The target is a polyketide cyclase, or possibly one domain of it, and the binder is a 113-residue nanobody.

Target sequence: MESVSVTRTFDADPETVRDAMADVQPFMAAAGFDETRVDGDDLTIVNGFGLAAIELSLTIVDRDDVELAYEQDEGIFEEMWTTYEVAAEDGGTRVTATTEFQLDVAVVGAVLDATVIKRQRRRELTKQFDWLESNLT

Starting nanobody: QVQLQESGGGLVQAGGSLRLSCAASGNPFSLALMGWYRQAPGKEREFVAAIADSGSTNYADSVKGRFTISRDNAKNTVYLQMNSLKPEDTAVYYCASLARRYWGQGTQVTVSS

The predicted pose of the binder on its target:
């Protein structure tokens, strides 16, 4: 199981940050996926992995301790989930985004590298945080 | 649903050639990244080659220069041209959808010395 975590502090109160994240379609699209579609709790992305753009079918799940969570139903990972935690912090709000994933190394290990995927995922999460900063008004 | 059917395996003398075919069906994203794997008796399954729907390819070092993966997107068929075959290439060869982590049933290739 591989893990990527990105944390940023925002100069806005937690409720303002939560309200911006509630706009799920543009928040998810900010990661820079080739395609992003949201239909209720069904989230579909098309993302570049090595040689090809691959579709992931994800479900948004409800968790009391996080603002947004989703997990892979179908895709190239054996398992994957992402959570966004929003916490009050002195003078603002801290958001922690965490992705955990497992590669089936026997199947994809020759064409996918966990270190490259972690770097890509960090960039994707950072872009979402950049979008959040731009939309906190 | 991905469906994969391999064909073209058989017995060949060392130095000979074979061409494997994989007839595939499924949605375009399920077939976006296709590959060939092989498993010799008593060994783990190993990567041979991969090809994207764009035509971009990747090969294991042990087969570079001897094997060529290709695809015909109109027919949803993936090919493995195997030249300069060696006894060490003897294995069951599997077609795979890497995007869905799904395997075909395999086709036997036997290279006699």
């Amino acid at each position: 199981m591989e893990s990527v975590s990105v944390t940023r502090t925002f100069d806005a109160d937690p409720e303002t940050v939560r309200d911006a994240m509630a706009d799920v379609q543009p928040f998810m699209a900010a990661a820079g996926f080739d395609e992003t579609r949201v239909d209720g709790d069904d989230l579909t992305i098309v993302n570049g992995f090595g040689l090809a753009a691959i579709e992931l079918s994800l479900t948004i799940v409800d968790r009391d301790d996080v603002e947004l969570a989703y997990e892979q139903d179908e895709g190239i990972f054996e398992e994957m989930w992402t959570t966004y935690e929003v916490a009050a912090e002195d003078g603002g709000t801290r958001v922690t985004a965490t992705t955990e994933f497992q590669l089936d190394v026997a199947v994809v290990g020759a064409v996918l590298d966990a270190t490259v995927i972690k770097r890509q995922r960090r960039r994707e999460l950072t872009k979402q945080f950049d979008w959040l900063e731009s939309n906190l008004t | 649903q991905v469906q994969l059917q391999e064909s073209g395996g058989g017995l060949v003398q060392a130095g000979g050639s074979l061409r494997l075919s994989c007839a595939a069906s499924g949605n375009p994203f399920s077939l976006a990244l296709m590959g060939w794997y092989r498993q010799a008796p008593g060994k783990e399954r190993e990567f041979v080659a991969a090809i994207a729907d764009s035509g971009s390819t990747n090969y294991a070092d042990s087969v570079k220069g001897r094997f060529t993966i290709s695809r015909d997107n109109a027919k949803n068929t993936v090919y493995l041209q195997m030249n300069s075959l060696k006894p060490e290439d003897t294995a069951v060869y599997y077609c795979a959808s890497l995007a869905r982590r799904y395997w075909g049933q395999g086709t036997q290739v036997t290279v006699s010395s």

The site is largely hydrophobic with an acidic rim. On the target it spans Leu51 to Glu55, mostly strand, the stretch from Gln72 to Glu78, and the region from Asp104 to Val111, which includes a short helical segment. Numbering is sequential along each chain, not an antibody scheme. All structures and changes in binding here are computed, and none is measured.

At the start, the nanobody's CDR1 and CDR2 cover the target's Leu51, Glu55 and Val111. CDR3 meets the target's Ile54 and forms salt bridges with its Glu74 and Asp104, while the framework residues Tyr37, Phe47 and Trp103 sit against its Val107 and Ala110.

## Design 1: S56K

Predicted affinity after S56K stands about level with that of the starting design. The binder's Ser56, in CDR2, only grazes the target's Leu51, whereas lysine rests against it, presumably through its hydrocarbon stem. Elsewhere, the binder's Arg101 loses its salt bridge to the target's Asp104. The two changes may offset each other, or neither may matter much. Serine stays.

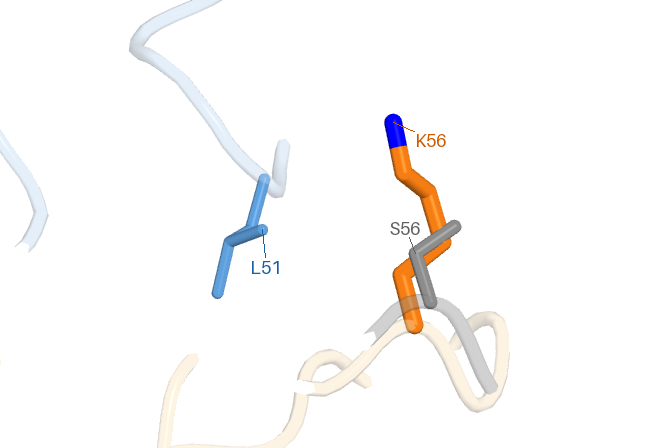
S56K beside the target's Leu51, with the old side chain gray, the new one orange and target residues blue. These views use one predicted model apiece and draw its polar contacts as dashes; the discussion ignores those that don't recur across predictions.

## Design 2: L33R

Modelled engagement of the target by the L33R variant wanes sharply. The binder's Leu33, in CDR1, lies against the target's Leu51, a natural pairing of two greasy side chains. With arginine, no reliable pose emerges, so there are no new contacts to inspect. A long, charged group is probably a poor substitute on this nonpolar patch, and leucine is kept.

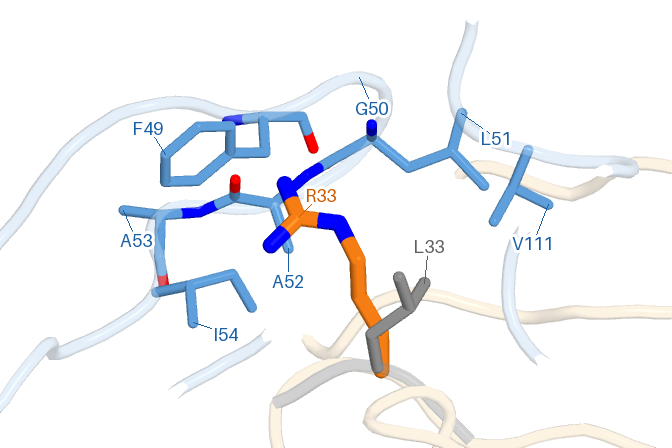
L33R laid onto the earlier design's pose, near the target's Phe49 to Ile54 and Val111.

## Design 3: A50R

Carrying A50R, the binder is expected to attach to the target much less firmly. Its Ala50, in CDR2, makes only glancing contact with the target's Val111, and the arginine variant cannot be placed with confidence. A light contact need not mean spare room: arginine likely brings too much bulk, along with a charge that valine cannot satisfy. The mutation is dropped.

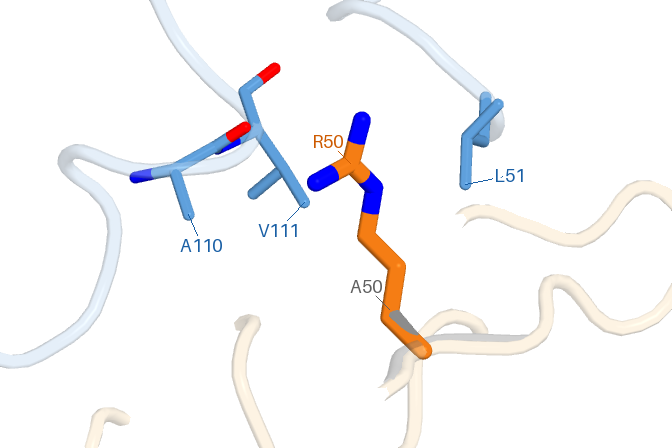
A50R superposed on the earlier design's pose, with the target's Leu51, Ala110 and Val111.

## Design 4: R101K

All told, the R101K variant is predicted to bind the target more weakly. The binder's Arg101, in CDR3, lies along the target's Ile76, Phe77 and Glu78, hydrogen-bonds to the backbone of Phe77 and forms the salt bridge with Asp104. Lysine keeps the charge, yet its binding mode is uncertain. This suggests that arginine's reach and its flat guanidinium group, which can donate several hydrogen bonds, matter beyond charge alone. Arginine remains.

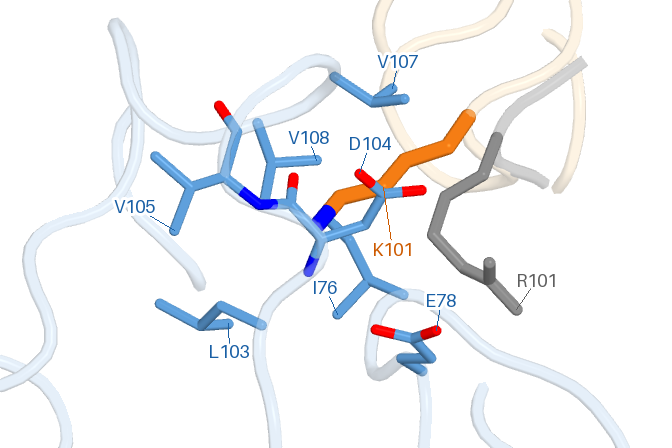
R101K laid onto the earlier design's pose, among target residues including Ile76, Glu78 and Asp104.

## Design 5: L33V

Here's the takeaway for L33V: predicted binding deteriorates. The shorter valine touches the target's Val111 instead of Leu51, and the interface rearranges. The binder's Phe29 picks up the target's Ala53, Phe47 moves from the target's Ala110 to Ala106, and Asn58 hydrogen-bonds to the Ala106 backbone.

Meanwhile, the binder's Tyr37 loses both its contact with the target's Val107 and its hydrogen bond to that residue's backbone, and the gains apparently don't compensate. Together with L33R, this suggests position 33 needs both leucine's length and its nonpolar character, so Leu33 stays.

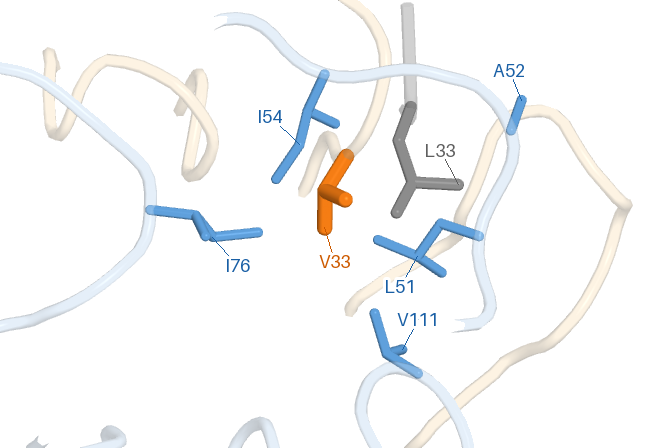
L33V with the target's Leu51, Ala52, Ile54, Ile76 and Val111.

## Design 6: R101Y

Judged against the best design so far, still the starting one, R101Y confers greatly diminished binding in the prediction. No dependable pose is found. Tyrosine cannot form a salt bridge with the target's Asp104, and its rigid ring may be unable to follow arginine's path to the target's Phe77 backbone. It is not carried forward.

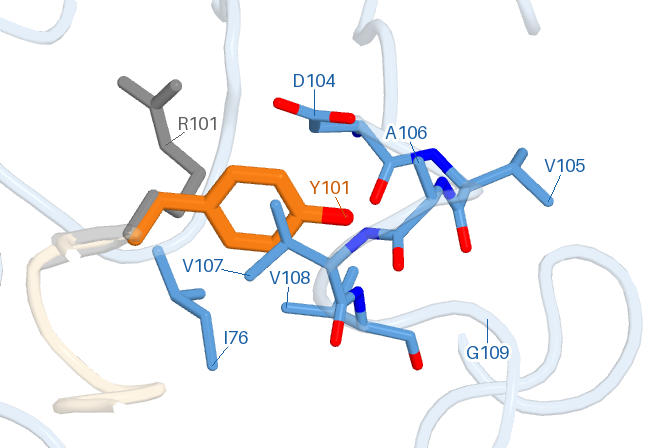
R101Y superposed on the earlier design's pose, near the target's Ile76 and Asp104 to Gly109.

## Design 7: A52L

Computed affinity after A52L falls below that of the best design so far. The binder's Ala52, in CDR2, already sits against the target's Leu51, and the leucine variant has no well-defined placement. Leucine suits that neighbor chemically, so size is the likelier problem: a methyl group may be all that fits. Alanine is retained.

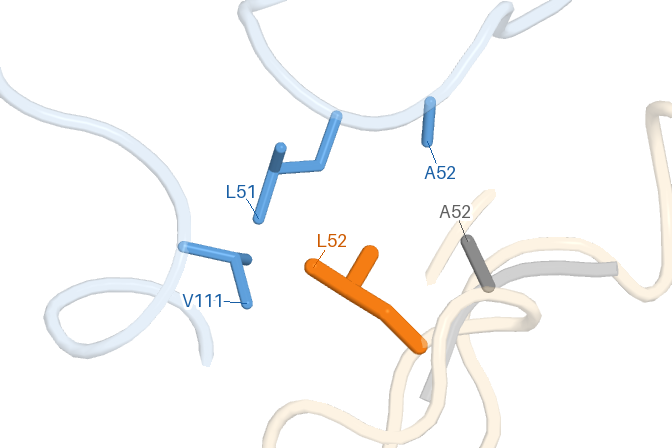
The binder's A52L next to the target's Leu51, Ala52 and Val111.

## Design 8: R101S

Engagement of the target by the R101S variant is predicted to drop steeply. Again the pose is unresolved. Serine is neutral and probably too short to reproduce arginine's contacts with the target's Ile76 to Glu78. Lysine is the least damaging of the three replacements, which hints that a long, positive side chain supplies part of what this position needs. Arg101 stays.

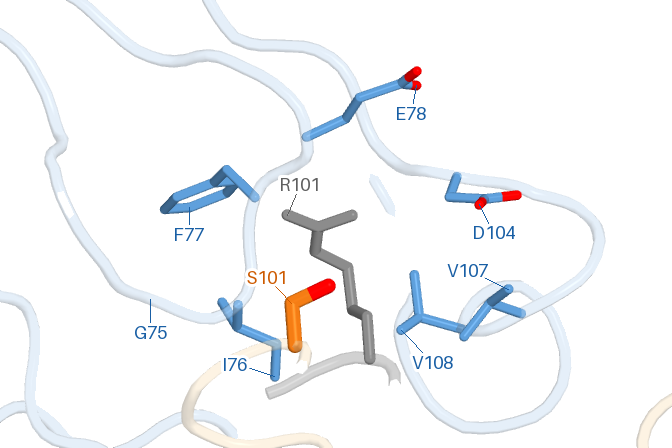
R101S with the target's Gly75 to Glu78, Asp104, Val107 and Val108.

## Design 9: A32Y

With A32Y, the binder is modelled to hold the target less firmly. Its Ala32, in CDR1, brushes the target's Ala52, Ala53 and Ile54. Tyrosine only skims the first two and no longer reaches Ile54, so the large ring buys no close contact. These small changes don't fully explain the decline, and the mutation is set aside.

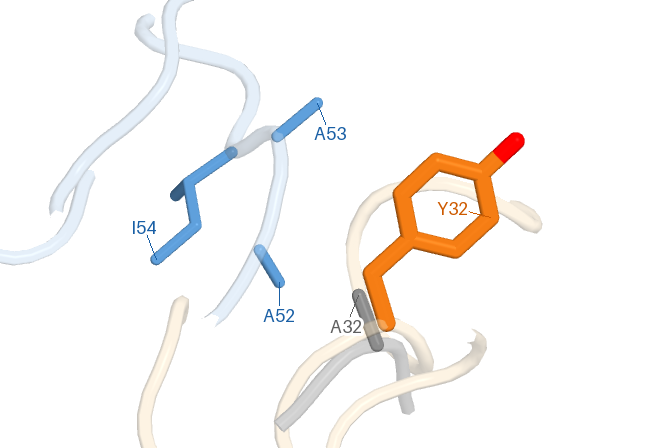
A32Y alongside the target's Ala52, Ala53 and Ile54.

## Design 10: L98Y

Overall, the L98Y variant is expected to bind the target far more weakly. The binder's Leu98, in CDR3, lightly touches the target's Ile76, Val107, Val108 and Val111. Tyrosine yields no trustworthy pose. With so many aliphatic neighbors, a long ring ending in a polar hydroxyl plausibly finds neither space nor a hydrogen-bond partner. Tyrosine is not kept.

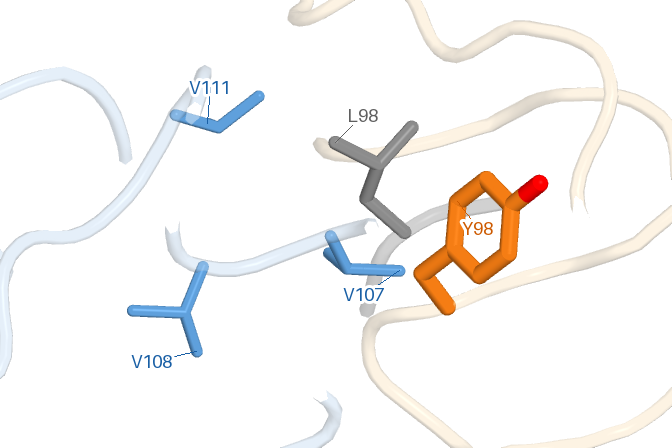
L98Y near the target's Val107, Val108 and Val111.

## Design 11: A99P

The takeaway for A99P is that computed binding deteriorates badly. The binder's Ala99, in CDR3, rests on the target's Ile54, while the proline variant cannot be positioned reliably. Proline is also nonpolar, but it restricts the backbone and removes an amide hydrogen. It may therefore distort the loop that presents the binder's Arg100 and Arg101. Alanine stays.

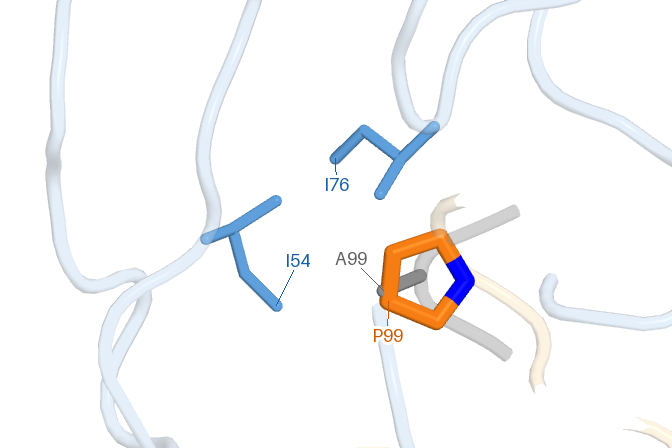
A99P with the target's Ile54 and Ile76.

## Design 12: N58R

Compared with the best design so far, N58R confers improved predicted binding. The binder's Asn58, in CDR2, contacts only the target's Val111. Arginine keeps that contact, extends to the target's Leu51 and hydrogen-bonds to the backbone of its Ala110.

Its stem can lie on hydrophobic side chains while its tip reaches a backbone carbonyl. That polar partner may be what arginine lacks at positions 33 and 50. The N58R variant becomes the best design so far.

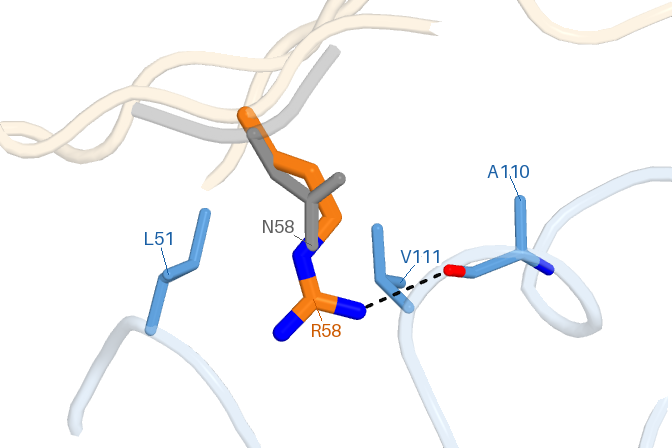
N58R with the target's Leu51, Ala110 and Val111.

## Design 13: F29E

Predicted affinity after F29E stands above that of the N58R design. The binder's Phe29, in CDR1, lies against the target's Val46 and Glu55. Glutamate keeps only the Glu55 contact, putting two negative charges close together. The binder's Arg100 also loses a salt bridge it makes to Glu55 in the N58R design, and its Arg101 slips off the target's Ile76.

In return, the binder's Leu33 and Ala52 both gain contact with the target's Ala52. Removing the ring may let these loops settle closer, but the contacts don't clearly account for the improvement. The best design so far is now F29E+N58R.

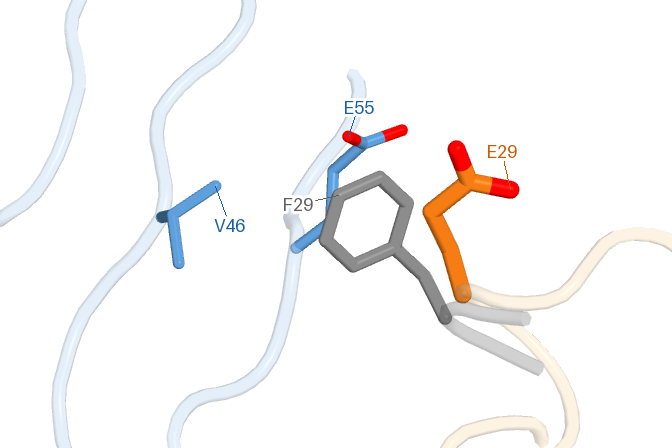
F29E beside the target's Val46 and Glu55.

## Design 14: L98I

Modelled engagement of the target intensifies with L98I. In the F29E+N58R design, the binder's Leu98 sits snugly against the target's Val107 and Val111. Isoleucine makes only faint contact with those two and with Ile76 and Val108, and the binder's Arg101 loses its salt bridge to the target's Asp104.

The contacts don't explain the gain. Isoleucine keeps leucine's size and aliphatic character, unlike tyrosine, and its branching near the backbone might suit the loop better. It is carried forward.

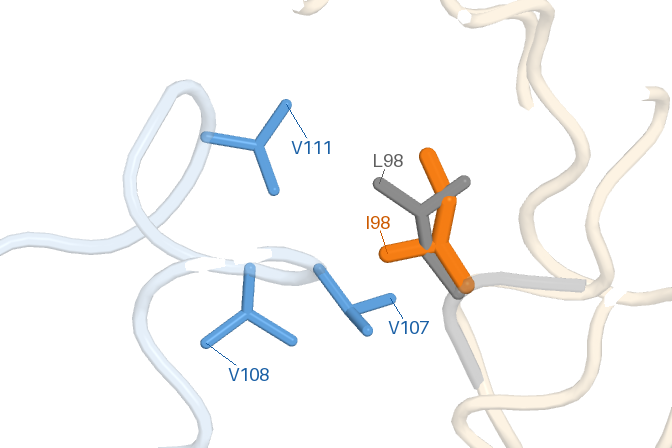
L98I with the target's Val107, Val108 and Val111.

## Design 15: A99P

Carrying A99P on top of F29E+N58R+L98I, the binder is predicted to attach much less firmly. Its Ala99 still contacts the target's Ile54, and proline again leaves the pose uncertain. The same result in two backgrounds supports a local problem with backbone geometry or fit. Alanine is kept.

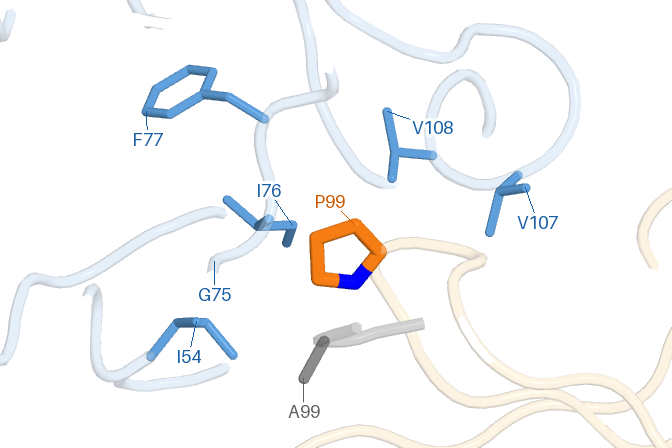
A99P laid onto the earlier design's pose, with the target's Ile54, Gly75 to Phe77, Val107 and Val108.

## The resulting nanobody

The best design overall is F29E+N58R+L98I. It is predicted to bind far better than the starting nanobody, and its interface is modelled with confidence.

Final sequence: QVQLQESGGGLVQAGGSLRLSCAASGNPESLALMGWYRQAPGKEREFVAAIADSGSTRYADSVKGRFTISRDNAKNTVYLQMNSLKPEDTAVYYCASIARRYWGQGTQVTVSS

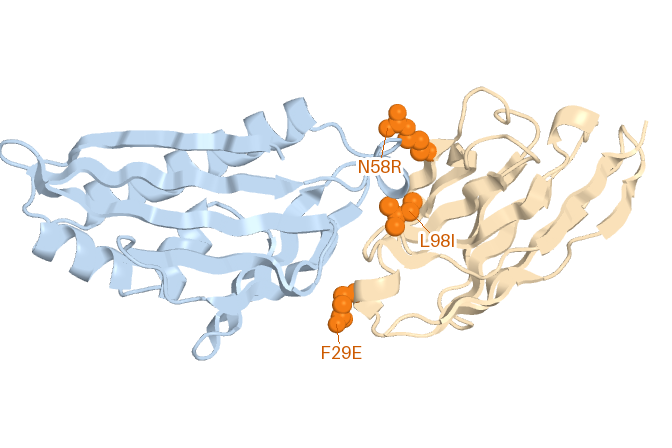
The whole final complex, with the target pale blue, the binder pale orange and side chains that differ from the start as orange spheres.

## What this target wants

The predictions favor compact, nonpolar side chains over the target's hydrophobic center. On the binder, that means Leu33 and Ala52 against the target's Leu51 and Ala52, Ala99 against its Ile54, and isoleucine at position 98 near its valines. The framework's Tyr37, Phe47 and Trp103 cover the target's Val107, Ala110 and Val111, with Tyr37 also bonding to the Val107 backbone, though none of the three is tested by mutation.

Arginine is favored where it can reach the target's backbone. In the final model, the binder's Arg58 hydrogen-bonds to Ala110, Arg100 to Glu55 and Arg101 to Phe77. Salt bridges seem less essential, since that model has none. Glutamate is preferred to phenylalanine at binder position 29 for unclear reasons, and position 56 accepts serine or lysine.

The predictions argue against enlarging the binder's alanines at 32, 50 and 52, shortening or charging Leu33, putting tyrosine at 98 or proline at 99, and replacing Arg101, even with lysine.